User: My target is the small subunit of bacterial molybdopterin converting factor, and my binder is an 84-residue minibinder.

Target: MGGKITIEVRLFATLRELFPSECRGVKEVELPAAASIHTLLDRIGVEDKTTLILMVNGRRVKDFDLNLAEGDRVALFPPVGGG

Starting binder: GPEDRRYQAMFERVAGDPKLSDRKTVDKLPLIFPAALVSKDHPASPELMDEFFQIVDDFDAGKISVKTHANRLRRLLNRVAALN

A model of the two together, with the target as the first chain:
Amino acid sequence: MGGKITIEVRLFATLRELFPSECRGVKEVELPAAASIHTLLDRIGVEDKTTLILMVNGRRVKDFDLNLAEGDRVALFPPVGGG
Amino acid sequence: GPEDRRYQAMFERVAGDPKLSDRKTVDKLPLIFPAALVSKDHPASPELMDEFFQIVDDFDAGKISVKTHANRLRRLLNRVAALN
Repeated sequence: MGGKITIEVRLFATLRELFPSECRGVKEVELPAAASIHTLLDRIGVEDKTTLILMVNGRRVKDFDLNLAEGDRVALFPPVGGG
Repeated sequence: GPEDRRYQAMFERVAGDPKLSDRKTVDKLPLIFPAALVSKDHPASPELMDEFFQIVDDFDAGKISVKTHANRLRRLLNRVAALN
């Protein structure tokens, strides 16, 4: 049972405003071991989780109870196409 | 859908007309890619995302122009659209 994991988070478009501008939308985020995607989203300040496209290691994830692992790469995109 | 056509048109404008180098407009171009990739649910998705990240990183680092950035994204999107 590790104490912490480090996740690379990439934000696009208006979501980039959640990080300092010098990060250019990319930041390493520390989380407790076995932290879920919900924990990540709360940590970085995402308010509306229901309209995002969220990808972990290049694959879309819809189950935000999924636990993250050390070195995971998470990309967040705001909604496209309105639909 | 209708939004996809609007983004495609913006994409073509930025690639064909450098005066659209407004950073706000350019920052929206990448949004078309993940929607297209997700709809395919393809085994090559991680590799295609890595190529996408490289295009974004190159642009943010100033290594490629707005025109080159838009053209590389467009080419990558076309490859995604052609997946079986």

What is the site like?

Model: The target's strands present a hydrophobic patch, including F12, I53, M55 and F77, bordered by arginines and by loops carrying G58 and V80. All structures and outcomes here are computed predictions, not measurements.

User: Binder M10, in helix 1, has no steady target contact. Would M10R loosen the binder's grip?

Model: No, its predicted grip tightens. The arginine lies against target V80, and binder V38 gains contact with target I53. A long side chain with a polar tip may suit this edge of the site. This mutant becomes the template, the design that further mutations build on.

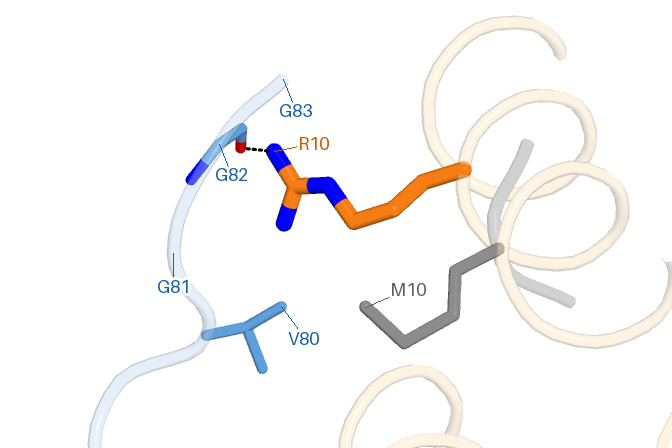
M10R near target V80 and G81 to G83, with the old side chain gray, the new one orange and target residues blue. The close-ups each come from a single predicted structure, whose polar contacts are dashed; the description keeps to bonds found in a majority of the models.

User: Binder R10 now touches target V80. Is R10L a gain, a loss or neutral?

Model: A predicted loss. Leucine makes no lasting contact, and although binder Y7 reaches V80, binder S45 loses its hydrogen bond to target G58 and binder V38 leaves target I53. Like methionine, leucine may lack the reach. Arginine stays.

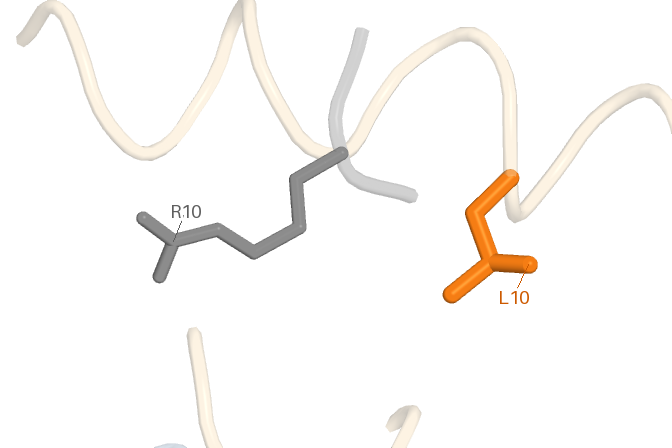
R10L, with no target residue close enough to draw.

User: Binder A61, in helix 3, grazes target R24. What consequence does A61I have?

Model: Predicted binding becomes much weaker, with no reliable placement on the target. A bulky, branched side chain may not fit here, so alanine stays.

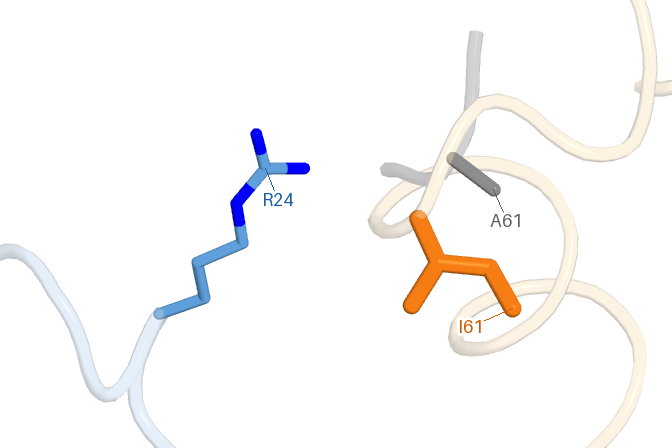
A61I beside target R24.

User: Binder V56, in helix 3, rests on target F12. Would binding suffer with V56M?

Model: Yes, it is predicted to suffer badly. Methionine still meets F12, but the binder shifts: its S45, P46 and M49 lose contacts with target G58, R59 and F77, respectively. The longer side chain probably pushes the helix out of place. Valine stays.

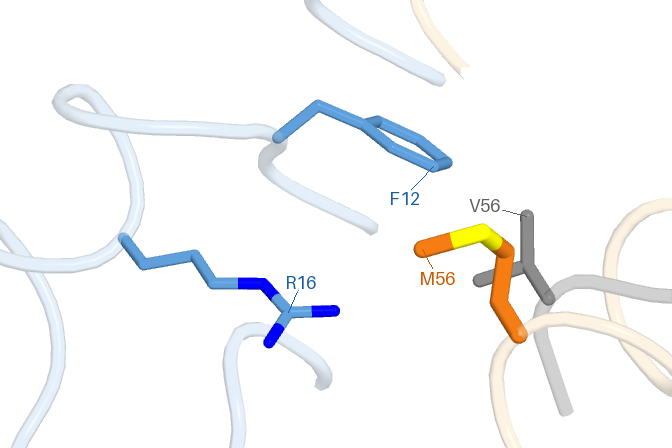
V56M with target F12 and R16.

User: Binder R13, in helix 1, makes no consistent target contact. What is the effect of R13P?

Model: Negative, and strongly so in the prediction, which finds no dependable bound arrangement. Proline lacks the backbone NH that helices use for hydrogen bonding, so it likely disrupts helix 1. The template is unchanged.

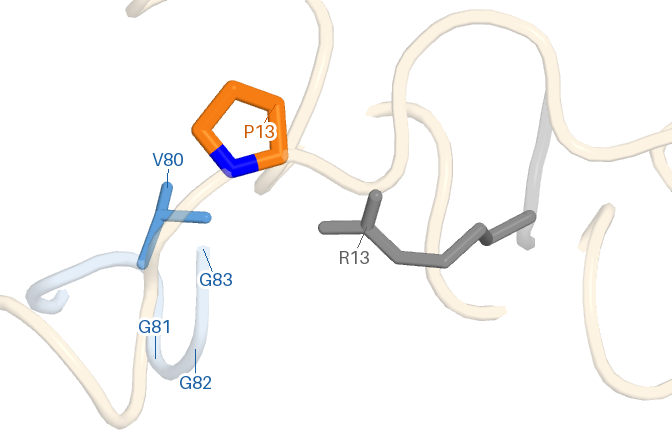
R13P overlaid on the template's pose, near target V80 and G81 to G83.

User: Binder M49, in helix 3, sits against target M55, G58 and F77. Would the M49G mutant lose grip?

Model: Yes, its predicted grip loosens greatly, and its position on the target becomes uncertain. Glycine probably leaves a hole over the hydrophobic patch and may also destabilize the helix. Methionine stays.

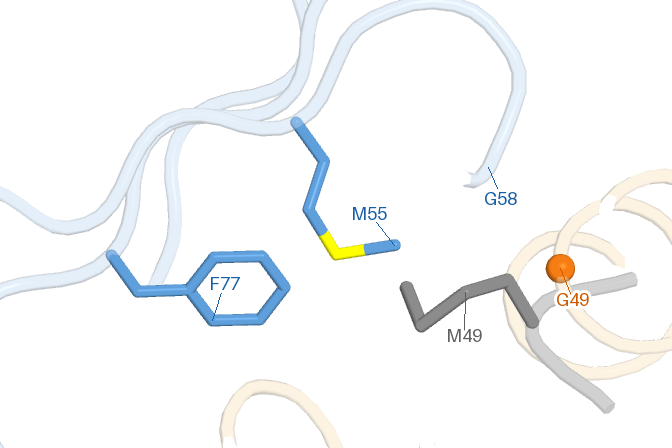
M49G with target M55, G58 and F77.

User: Binder H69, in helix 4, has no stable contact with the target. How would you label H69F: gain, loss or neutral?

Model: A predicted gain. Phenylalanine does not engage the target either, so contacts don't explain it, though better packing within the binder is possible. H69F joins M10R in the template.

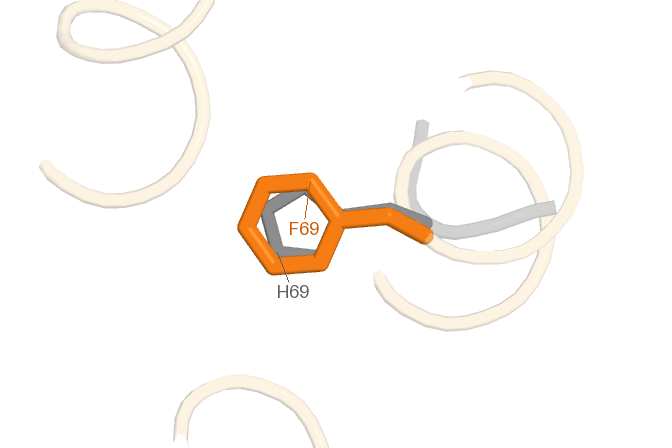
H69F, with no target residue near enough to show.

User: Binder S45, in helix 3, hydrogen-bonds to the backbone of target G58. What does S45A do to binding?

Model: Modelled binding becomes weaker. Alanine only brushes G58, and binder V38 loses contact with target M55. The serine hydroxyl likely pins this end of the helix to the target's loop, and it is retained.

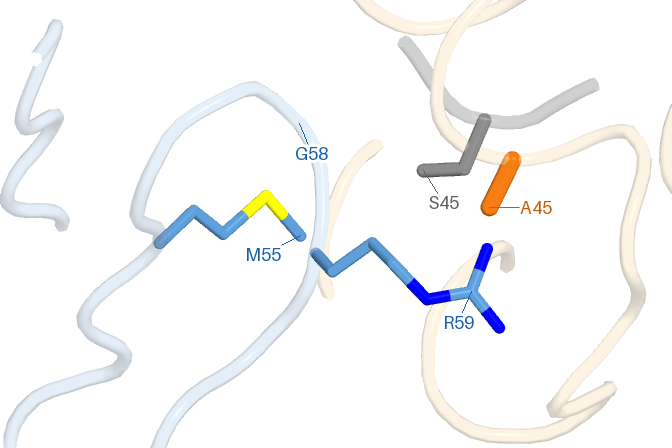
S45A with target M55, G58 and R59.

User: Binder P34, in helix 2, contacts target F77. Would P34I hurt binding?

Model: No, predicted binding improves greatly. Isoleucine touches target I53 and M55 as well as F77, while binder L31 picks up target V80 and binder P46 picks up target G58. It probably fills the hydrophobic patch better, and removing proline may also help the helix. P34I enters the template.

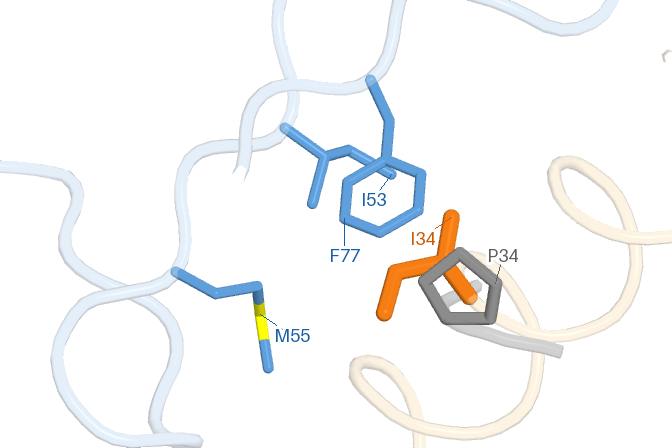
P34I with target I53, M55 and F77.

User: With binder I34 touching target I53, M55 and F77, what is the effect of I34W?

Model: Negative, by a large predicted margin. No trustworthy bound pose emerges, which suggests that the rigid indole ring is too big for the space. Isoleucine stays.

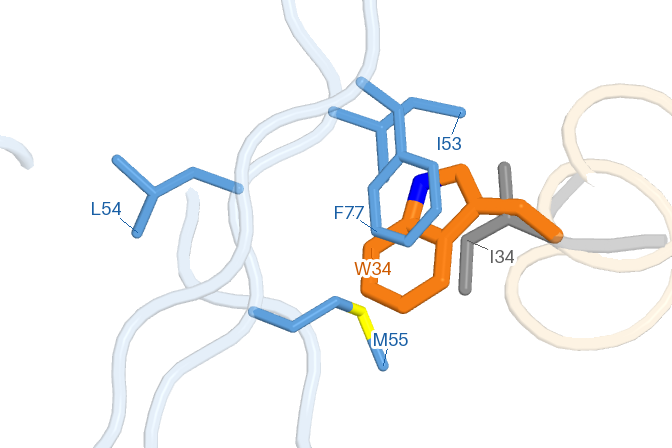
I34W overlaid on the template's pose, with target I53, L54, M55 and F77.

User: Binder I32, in helix 2, leans on target V80. Would I32E loosen the grip?

Model: Yes, the computed grip loosens. Glutamate still touches V80 and binder P30 gains target F12, but binder R10 comes off V80. A carboxylate is probably a poor neighbor for valine, and it might draw that arginine away. The template keeps I32.

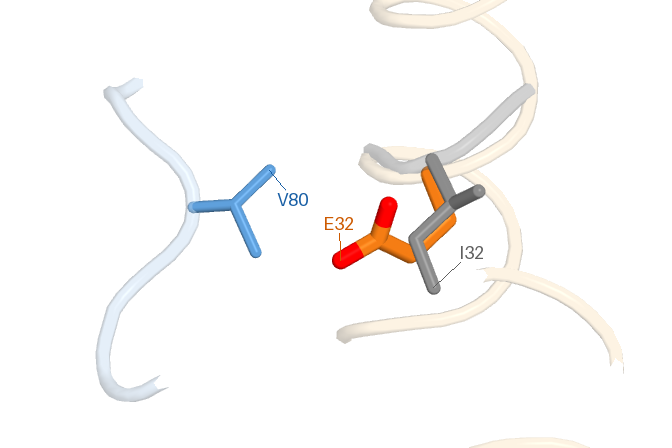
I32E beside target V80.

User: Binder F52, in helix 3, lies against target F12 and F77. Is F52I a gain, a loss or neutral?

Model: About neutral in the prediction. Isoleucine loses both contacts, while binder P30 comes onto target F12, which may compensate. The ring seems dispensable, but without a clear gain the template keeps F52.

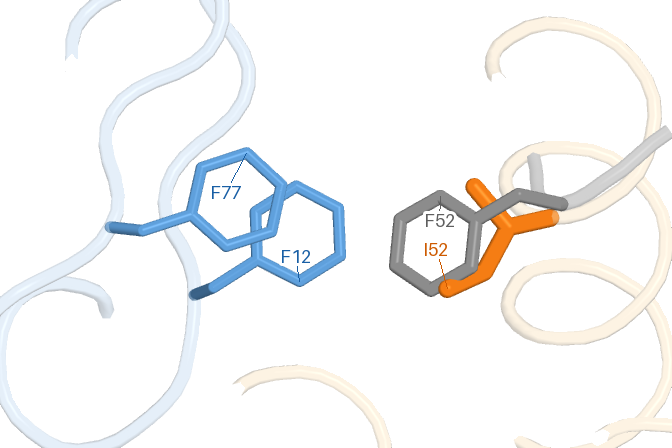
F52I with target F12 and F77.

User: Back at binder I34, which spans target I53, M55 and F77, what consequence does I34V have?

Model: Essentially none for predicted binding. Valine keeps I53 and F77 while giving up M55. Taken with proline and tryptophan, this suggests that a modest, branched hydrophobic side chain is what suits the position. I34 stays.

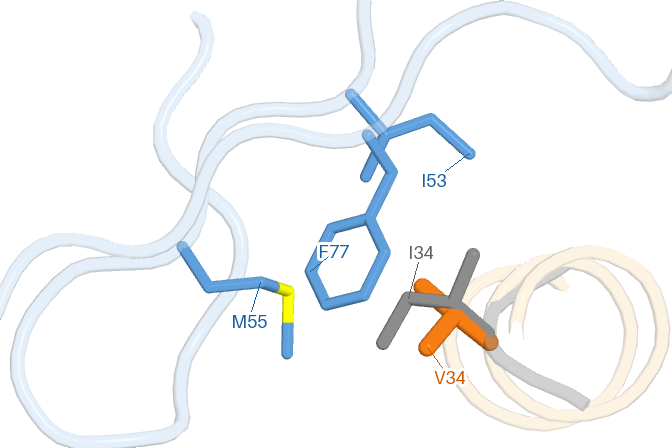
I34V with target I53, M55 and F77.

User: Binder P46, in helix 3, nestles against target G58 and R59. Would binding suffer with P46S?

Model: Yes, it is expected to suffer. Serine only skims target N57 and G58. Binder P30 gains target F12, but binder S45 loses its hydrogen bond and binder M49 leaves target F77. Proline's rigidity probably holds the start of this helix against the loop, so it stays.

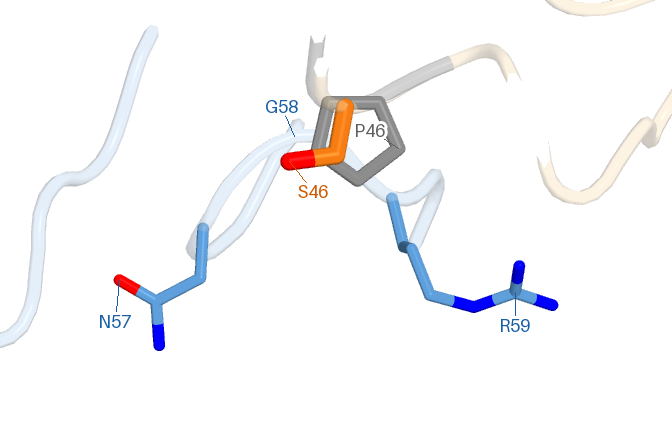
P46S with target N57, G58 and R59.

User: Binder K24, in helix 2, has no persistent target contact. How does K24Y affect binding?

Model: Neutral, with predicted binding about the same. Tyrosine finds no steady partner either. Binder R23 no longer sits near the like-charged target R16, but that brings no evident benefit. Lysine stays.

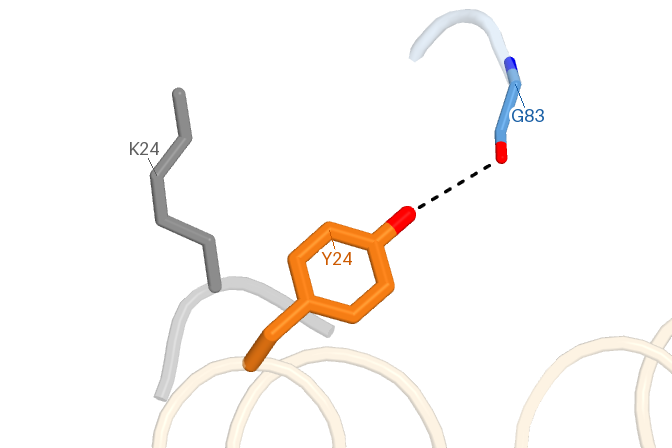
K24Y near target G83.

User: Binder F53, in helix 3, presses against target R10, F12 and A75. Would the F53D mutant lose grip?

Model: Yes, its modelled grip loosens. Aspartate forms salt bridges with target R10 and R73, binder D27 pairs with target R16, and binder P30 meets target F12. However, the ring's packing is gone, binder R10 and L31 leave target V80, and binder P46 leaves target G58. The new charge pairs apparently cannot repay the lost nonpolar contact. Phenylalanine stays.

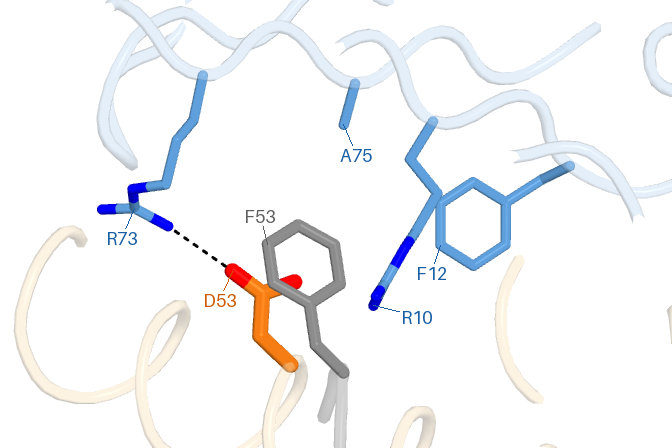
F53D with target R10, F12, R73 and A75.

User: Which design is best overall?

Model: The template carrying M10R, P34I and H69F. It is predicted to bind far better than the starting binder, with a confidently modelled interface.

Its sequence: GPEDRRYQARFERVAGDPKLSDRKTVDKLPLIFIAALVSKDHPASPELMDEFFQIVDDFDAGKISVKTFANRLRRLLNRVAALN

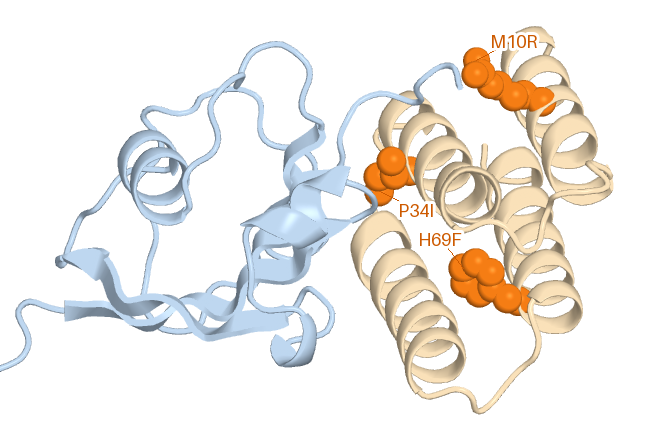
The whole final complex, with the target pale blue, the binder pale orange and the side chains from M10R, P34I and H69F as orange spheres.

User: What does this target want from a binder?

Model: The predictions favor a closely fitted hydrophobic face on helices 2 and 3. That means isoleucine or valine at binder position 34 over target I53 and F77, methionine at 49 over target M55 and F77, and phenylalanine at 53 and valine at 56 against target F12. Binder position 52 tolerates isoleucine.

At the edges, they favor binder S45 and P46 against the target's G58 loop, and binder R10 and I32 beside target V80. Away from the interface, they prefer phenylalanine to histidine at binder position 69. Binder D50, D57 and D60 pair with target R73, R10 and R16, respectively, although no mutant tests those bridges.

They argue against oversized side chains at binder positions 34, 56 and 61, glycine at 49, and acidic replacements at 32 or 53, even when new salt bridges form. Proline depends on its setting: it is favored at 46, where a helix begins, and disfavored at 13 and 34.